Researcher: The target is a bacterial SnoaL-like domain-containing protein: MIPSRSDEGCCLAAFFVRDVQSLLKFKDYDYRYPQDGATQVRKMDLQENKRNAIAFYETAYRGNPRKAVEDYVGDEYIQHNPLVGNGPEAFIEYFERMQNEYPDKDITFVRAIAEGNLVALHTHQTWPNDIEYVTMDFFRFDHNGKIVEHWDALQEIPKETLNGHTMY

The starting design is a 75-residue minibinder: MGRLSREVRRAARAAGAFPEDIFQIMILAPPIENHPGPLTPEVMRRLFEARGFTKSDIQLERLAVIAEAYKRDAQ

The predicted pose of the binder on its target:
């Protein structure tokens, strides 16, 4: 039962041909842990970043996106959701329209993780007309603990699943 | 439910869609695909009302645009 394949050494080497970090492709963001002499990065409070990402989204989803931007967004807001324009004013416009058209929605923050200057959120959302979905969101923080960039992916929760489990 | 084509997503962005609007189109995919004429806001209202859902005029105008793109792409 023990998978010991060391007969030619190549089995073990082939088993560990590369680490996960070498397979990750990054474009414009810092995924890595802070590790240089930049004390500002080392002072980043991961728990505070998680709280602020949640508070930002909570504030925006509850109909106060201008306040969300004022309180939590830094000198820019780079948006990667293709349905939203770039920048903080586009974010405000989008969420103001959303509150006007869909006031009866709810968001629950299921999981939050933070590493380096990123926070990832797992949300469960319930919307009118029997729509539920989950989102996976990434937020990048600057050195002052402000949000400056956002990505997401969303998936509708089907009524039936092969595994019988929820998506949250 | 498969992924929406680039053309449908482009129409959704141009119409100012929310993710909810896209999911609503997917829920109505069969009646949208099978509707014999134009998918006007009035047609969309009736399709949603048949399921017990009420939409505003602004929502219906946006949904009609997206639904037409979806129907064209599905053919």
């Amino acid at each position: 039962m023990i998978p010991s394949r060391s007969d030619e050494g190549c089995c073990l080497a082939a088993f560990f041909v590369r680490d996960v970090q070498s397979l990750l492709k990054f474009k414009d963001y810092d995924y890595r842990y802070p590790q240089d002499g930049a004390t500002q990065v080392r002072k980043m409070d991961l728990q505070e970043n998680k709280r602020n990402a949640i508070a930002f989204y909570e504030t925006a989803y509850r109909g106060n996106p201008r306040k969300a931007v004022e309180d939590y967004v830094g000198d820019e807001y780079i948006q990667h959701n293709p349905l939203v324009g770039n920048g903080p004013e586009a974010f405000i416009e989008y969420f103001e329209r959303m509150q006007n058209e869909y006031p009866d929605k709810d968001i629950t923050f299921v999981r939050a993780i933070a590493e380096g200057n990123l926070v990832a959120l797992h949300t469960h959302q319930t919307w009118p007309n029997d729509i539920e979905y989950v989102t996976m969101d990434f937020f990048r923080f600057d050195h002052n603990g402000k949000i400056v960039e956002h990505w997401d992916a969303l998936q509708e929760i089907p009524k039936e699943t092969l595994n019988g489990h929820t998506m949250y | 439910m498969g992924r929406l084509s680039r053309e449908v997503r482009r129409a959704a962005r141009a119409a100012g869609a929310f993710p909810e609007d896209i999911f609503q189109i997917m829920i109505l995919a069969p009646p949208i695909e099978n509707h014999p004429g134009p998918l006007t806001p009035e047609v969309m209202r009736r399709l949603f009302e048949a399921r017990g859902f009420t939409k505003s005029d602004i929502q219906l105008e946006r949904l009609a645009v997206i639904a037409e793109a979806y129907k064209r792409d599905a053919q």

How does it sit?

Modeller: Every structure and outcome here is computed, and nothing is measured. The binder's Phe18, in the loop before helix 2, lies among target Tyr94, Arg97, Met98, Glu101 and Tyr102. Helix 2 rests against strands bearing target Trp127, Ile131, Tyr133, Leu154 and Glu156. Helix 1 meets target Pro82 and Leu83, while helix 4 reaches target Glu101.

Researcher: Binder Arg13 touches that Pro82 and Leu83 pair, Phe18 occupies the site you describe, and Ile27 touches target Ile131. What does Arg13→Asp/Phe18→Leu/Ile27→Met do?

Modeller: It ranks far lower, with no reliable pose. Losing the aromatic ring may matter, but the three effects cannot be separated.

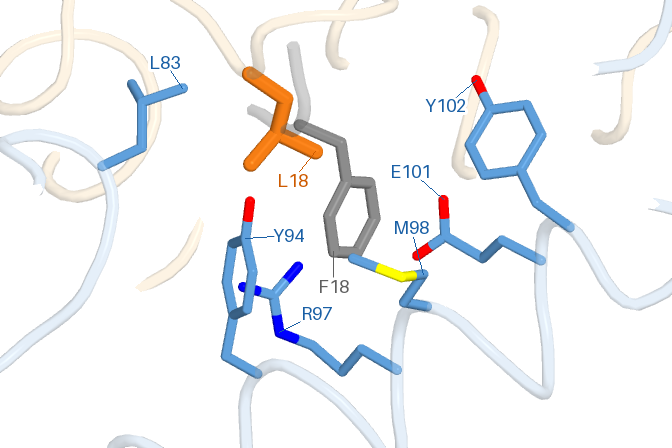
Phe18→Leu overlaid on the earlier pose, with the old side chain gray, the new one orange and target residues, including Tyr94, Met98 and Tyr102, blue. In every panel, a dashed line is a polar contact in that particular model; the text follows the consensus of the predictions, so the two can differ.

Researcher: And Ala17→Trp, where the loop alanine grazes target Leu83 and Tyr94?

Modeller: Predicted affinity is far lower, and the binder's placement is uncertain. There is probably too little room for an indole ring.

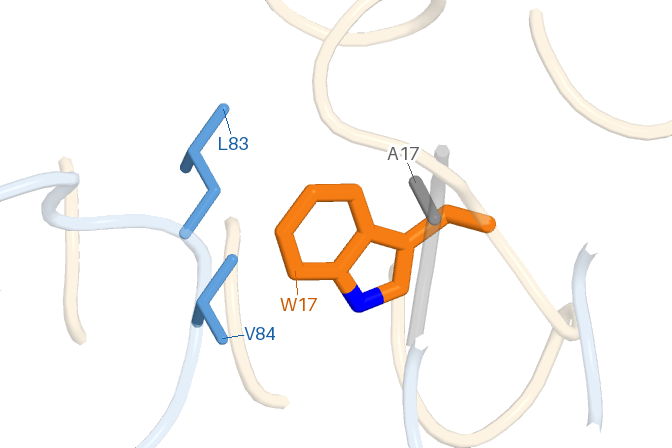
Ala17→Trp near target Leu83 and Val84.

Researcher: Binder Phe53, in a later loop, leans on target Asn129. What about Phe53→Ile?

Modeller: That mutant ranks higher and becomes the parent sequence. Isoleucine touches the same asparagine, so the contacts don't explain the gain.

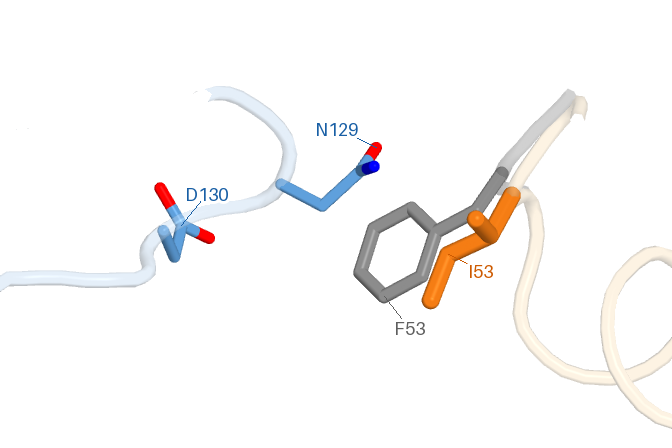
Phe53→Ile beside target Asn129 and Asp130.

Researcher: In helix 2, Glu20 lies against target Tyr102, Trp127 and Ile131. How does Glu20→Val fare?

Modeller: It is computed to be favorable and is carried forward with Ile53. Valine keeps all three neighbours. They are aromatic or aliphatic, so a small nonpolar side chain probably suits them better than a carboxylate, which is costly to withdraw from water.

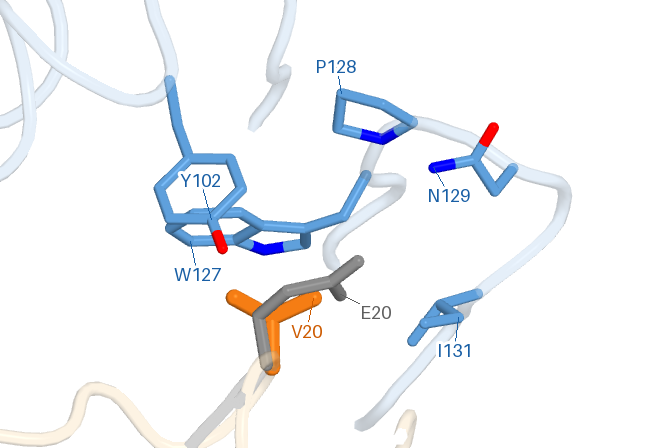
Glu20→Val among target Tyr102, Trp127 and Ile131.

Researcher: Take Phe18→Ser/Ile27→Val/Ile53→Gln. The old residues touch the target around Tyr94, Ile131 and Asn129, respectively.

Modeller: A large predicted loss, without a dependable pose. All three remove nonpolar surface. I suspect serine most, as it could hardly fill the ring's space, but it isn't isolated.

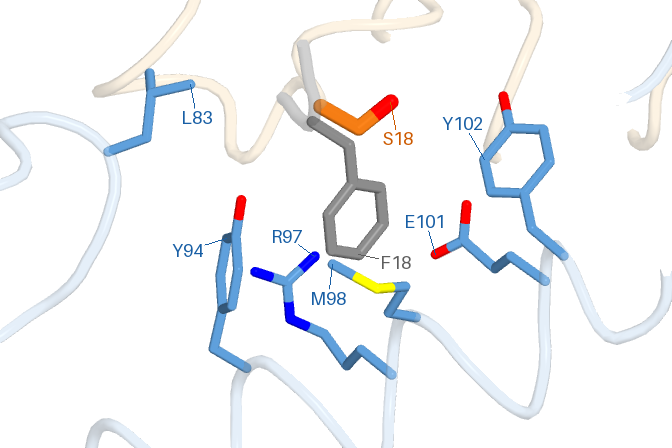
Phe18→Ser overlaid on the earlier pose, near target Tyr94, Met98 and Tyr102.

Researcher: Binder Gly16 hydrogen-bonds through its backbone to target Arg97, Val20 sits by target Trp127, and Gln59 now only brushes target Glu101 and Tyr102. What of Gly16→Ser/Val20→Tyr/Gln59→Leu?

Modeller: It comes out far behind in the prediction, and no clear binding mode emerges. Tyrosine may crowd valine's site, or the loop may need a backbone shape that glycine adopts more easily.

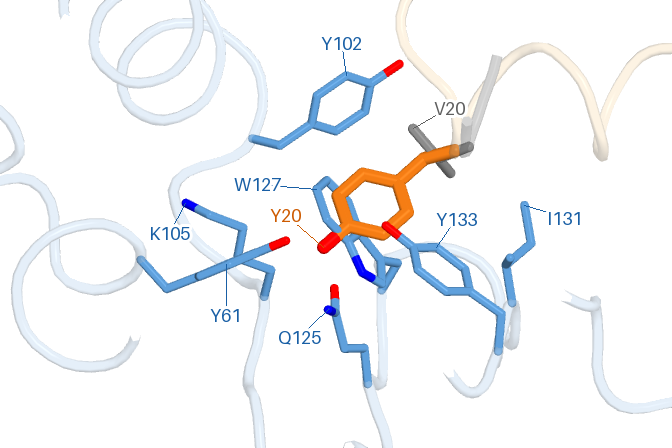
Val20→Tyr overlaid on the earlier pose, near target Tyr102, Trp127 and Tyr133.

Researcher: Ala12, in helix 1, scarcely reaches target Leu83. What happens with Ala12→Arg?

Modeller: The mutant ranks far lower. Arginine finds no lasting partner on the target, though binder Lys55 gains a hydrogen bond to target Tyr102. The long side chain might disturb how the binder sits, but the contacts leave the cause unclear.

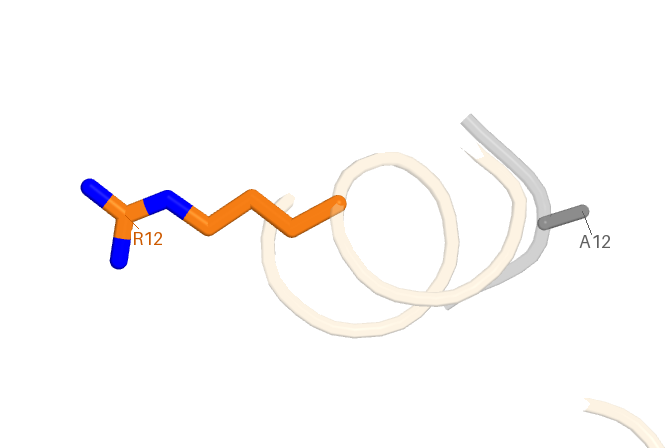
Ala12→Arg, with the old binder overlaid on the new pose.

Researcher: How about Arg6→Leu/Arg13→Ile/Ile53→Phe? Arg6 has no regular partner, Arg13 touches target Pro82, and Ile53 touches target Asn129.

Modeller: Predicted affinity is higher, and this becomes the parent sequence, retaining Val20. Leu6 makes no consistent contact, Ile13 rests on target Pro82, and the restored Phe53 meets target Asn129. Isoleucine may suit the nonpolar proline ring, though no single replacement can take the credit.

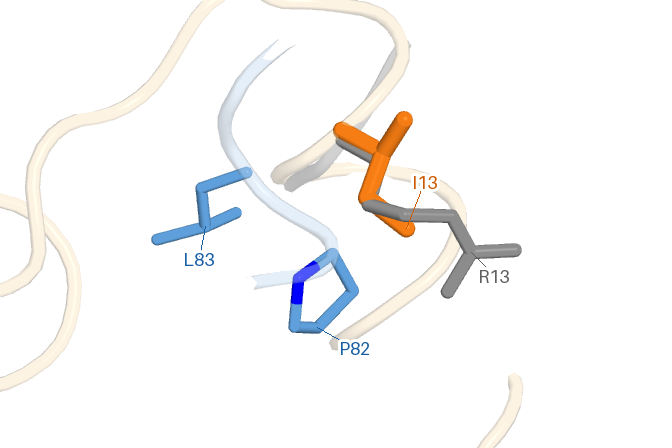
Arg13→Ile beside target Pro82 and Leu83.

Researcher: And Arg72→Lys, at a helix 4 position with no sustained target contact?

Modeller: The ranking is essentially unchanged, so the parent sequence stays. Lysine keeps the positive charge and likewise doesn't engage the target, which probably explains it.

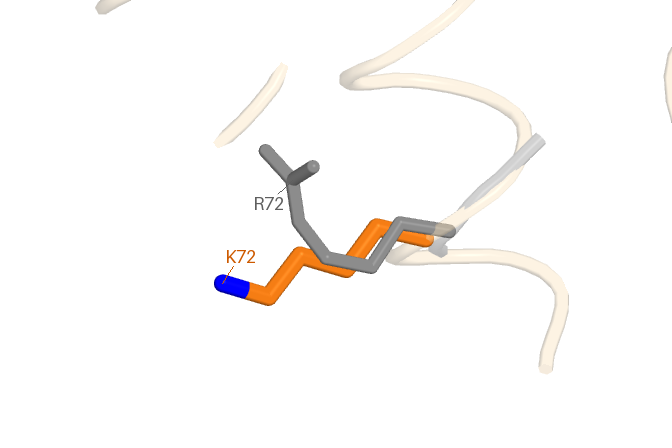
Arg72→Lys, with no target residue near enough to draw.

Researcher: Consider Ile13→Phe/Ala17→Phe/Val20→Trp. Ile13 meets target Pro82, Ala17 skims target Leu83 and Tyr94, and Val20 contacts target Tyr102, Trp127 and Ile131.

Modeller: That is computed to be strongly unfavorable, with no trustworthy pose. Three larger side chains probably overfill the interface, consistent with the earlier mutants carrying rings at 17 or 20.

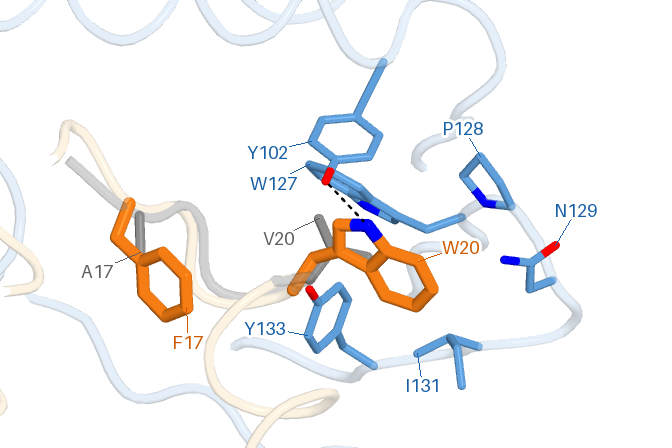
Val20→Trp/Ala17→Phe, with target Tyr102, Trp127 and Ile131.

Researcher: What about Phe53→Ile/Ile58→Glu/Gln59→Glu? Phe53 touches target Asn129, Ile58 grazes target Glu101, and Gln59 hydrogen-bonds to that glutamate's backbone while resting on target Tyr102.

Modeller: It ranks lower. Ile53 keeps the asparagine contact and Glu59 hydrogen-bonds to target Tyr102, but both new carboxylates lie near target Glu101. Repulsion is a plausible cause, even though binder Arg62 is no longer close to the like charge of target Arg97.

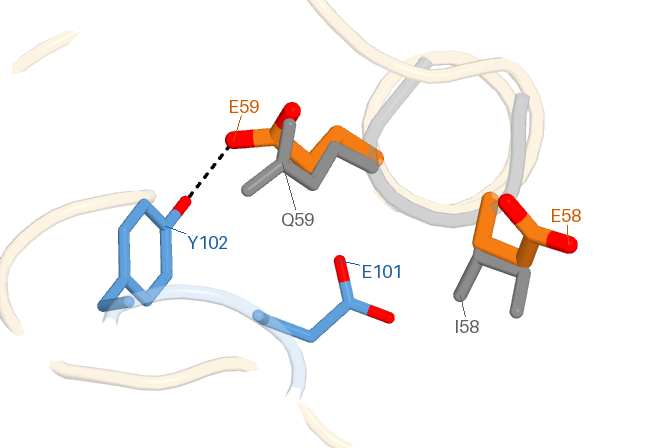
Gln59→Glu/Ile58→Glu near target Glu101 and Tyr102.

Researcher: Binder Phe18 nestles by target Tyr94 and Met98, Asp21 hydrogen-bonds to target Tyr102, and Ile27 meets target Ile131. How does Phe18→Ile/Asp21→Pro/Ile27→Thr compare?

Modeller: It falls far behind in the prediction and cannot be placed with confidence. The ring and the hydrogen-bonding carboxylate both go, and proline may distort helix 2, so several causes are possible.

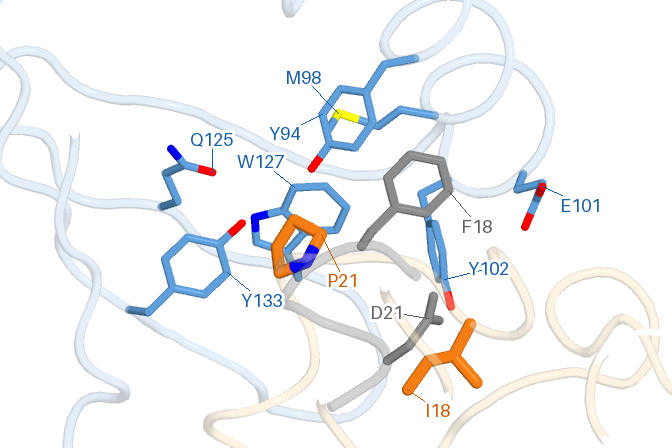
Phe18→Ile/Asp21→Pro overlaid on the earlier pose, near target Tyr94, Met98 and Tyr102.

Researcher: And Phe18→Met/Lys55→Arg/Arg62→Pro? Besides that same ring, it involves Lys55, lightly touching target Tyr102 and Asn129, and Arg62, near target Arg97 and salt-bridged to target Glu101.

Modeller: The predicted loss is large, and the pose is unresolved. Proline cannot form the salt bridge and may break helix 4, while flexible methionine may be a poor substitute for a flat ring.

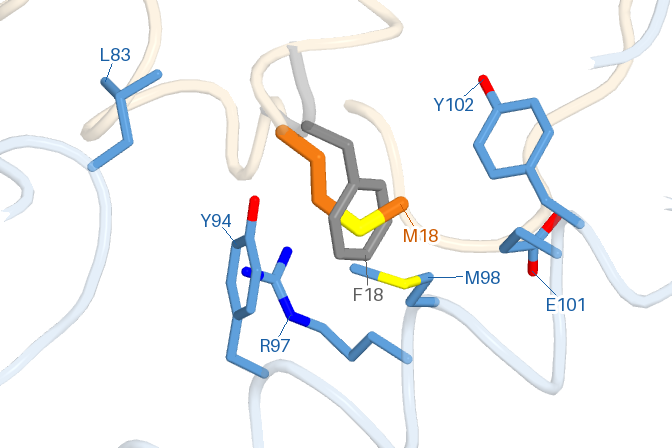
Phe18→Met among target Tyr94, Arg97, Met98 and Tyr102.

Researcher: What does Asp21→Ile do alone, given the aspartate's hydrogen bond to target Tyr102?

Modeller: Predicted affinity is much lower, with no convincing pose. Isoleucine's side chain cannot accept a hydrogen bond, which suggests this polar contact matters even beside the nonpolar Val20.

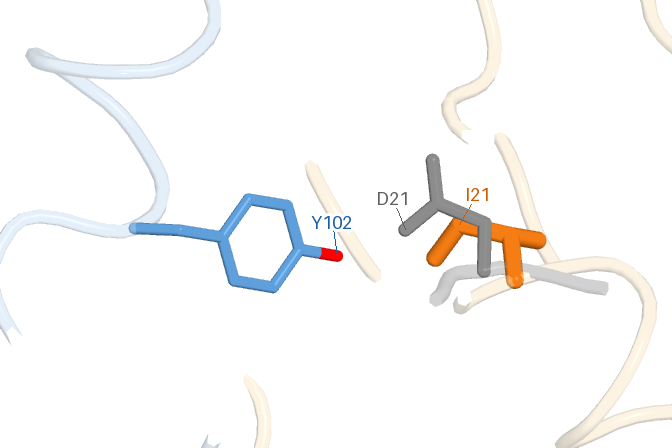
Asp21→Ile beside target Tyr102.

Researcher: And Phe18→Ile alone? In the parent sequence, the ring touches target Tyr94, Arg97, Met98 and Tyr102.

Modeller: It ranks far lower. Isoleucine keeps three of those neighbours, loses target Arg97 and reaches target Trp127. Being hydrophobic is apparently insufficient: a broad, flat ring probably fits among the tyrosines and methionine better than a branched chain.

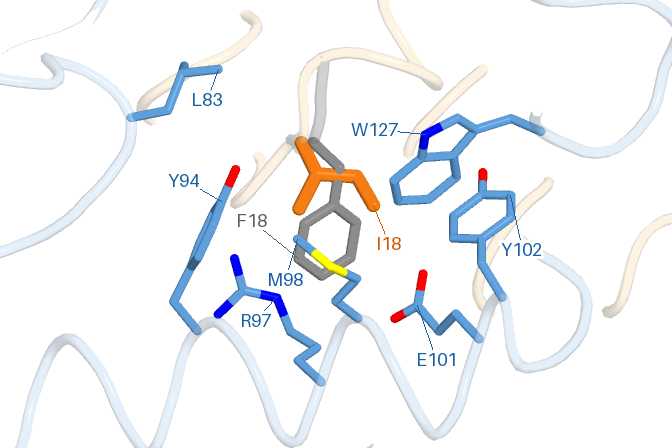
Phe18→Ile among target Tyr94, Arg97, Met98, Tyr102 and Trp127.

Researcher: Phe23, in helix 2, lies across target Ile131, Tyr133 and Glu156. What follows from Phe23→Arg?

Modeller: A large predicted loss. Arginine forms a salt bridge with target Glu156 and still touches Ile131, but leaves Tyr133. Binder Val20 and Gln24 also lose contact with target Ile131. The charge pair seemingly cannot repay the lost packing.

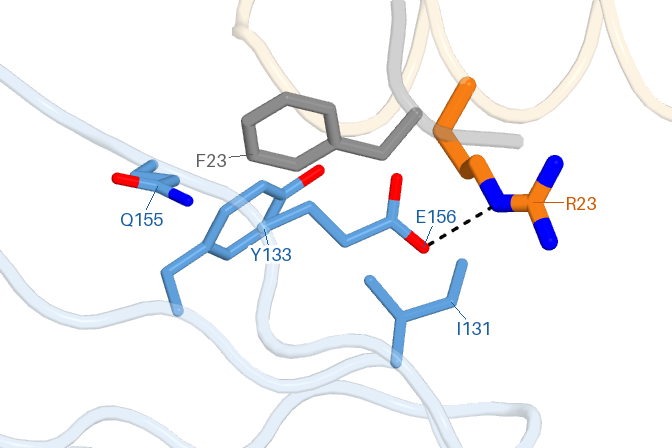
Phe23→Arg near target Ile131, Tyr133 and Glu156.

Researcher: How does Val20→Glu fare in this parent sequence, where valine meets target Tyr102, Trp127 and Ile131?

Modeller: It comes out behind in the prediction. Glutamate hydrogen-bonds to target Trp127 and Tyr133 but leaves Tyr102, and binder Pro19 loses target Tyr133. Binder Gln24 and Thr54 gain hydrogen bonds to target Asn129. Burying a charge probably costs more than these bonds return, in agreement with the earlier, opposite replacement.

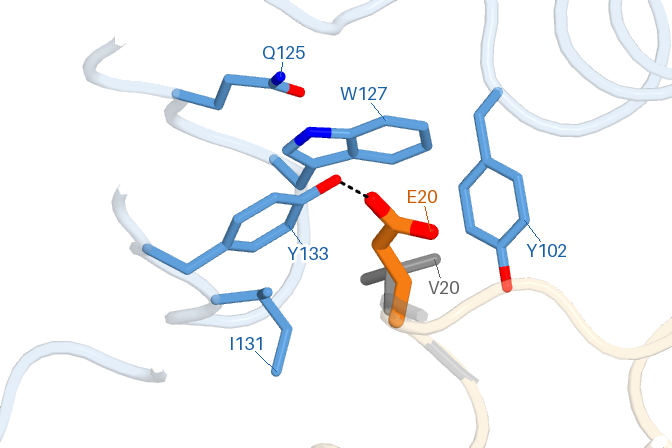
Val20→Glu among target Tyr102, Trp127, Ile131 and Tyr133.

Researcher: What about Phe23→Ala, at the ring spanning target Ile131, Tyr133 and Glu156?

Modeller: That is computed to be unfavorable. Alanine reaches only target Ile131. The backbones of binder Pro19 and Val20 gain hydrogen bonds to target Tyr133, and binder Gln24 trades target Ile131 for a hydrogen bond to Tyr102. Lost ring packing likely hurts both replacements at 23, with arginine's bulky charged group perhaps adding a further penalty.

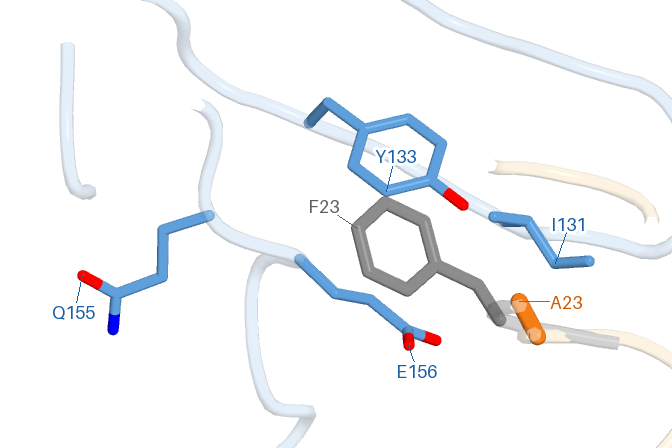
Phe23→Ala near target Ile131, Tyr133 and Glu156.

Researcher: Which design ranks highest overall?

Modeller: The one carrying Arg6→Leu/Arg13→Ile/Glu20→Val, with a confidently modelled interface and predicted affinity far above the start: MGRLSLEVRRAAIAAGAFPVDIFQIMILAPPIENHPGPLTPEVMRRLFEARGFTKSDIQLERLAVIAEAYKRDAQ

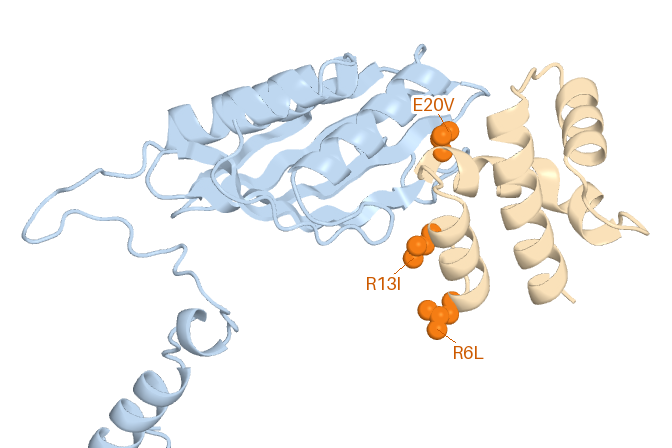
The final complex, with the target pale blue, the binder pale orange and its changed side chains, Leu6, Ile13 and Val20, as orange spheres.

Researcher: So what does this target want from a binder?

Modeller: The predictions favor an interface built on helix 2 and the loop before it. They prefer phenylalanine at 18 against target Tyr94, Arg97, Met98 and Tyr102, and another at 23 across target Ile131, Tyr133 and Glu156. Between these, they favor a small nonpolar residue such as valine at 20, beside target Trp127, and aspartate at 21 to hydrogen-bond with target Tyr102. The best design also has Ile13 on target Pro82, Gly16 bonded to target Arg97, and Gln59 and Arg62 engaging target Glu101, although these positions change only in combination.

The predictions argue against bulky residues at 12 and 17 and charge at 20 or 23. Less certainly, they disfavor large rings at 20, acids near target Glu101 and proline replacements in the helices. Extra hydrogen bonds or a salt bridge are not expected to make up for lost nonpolar packing here.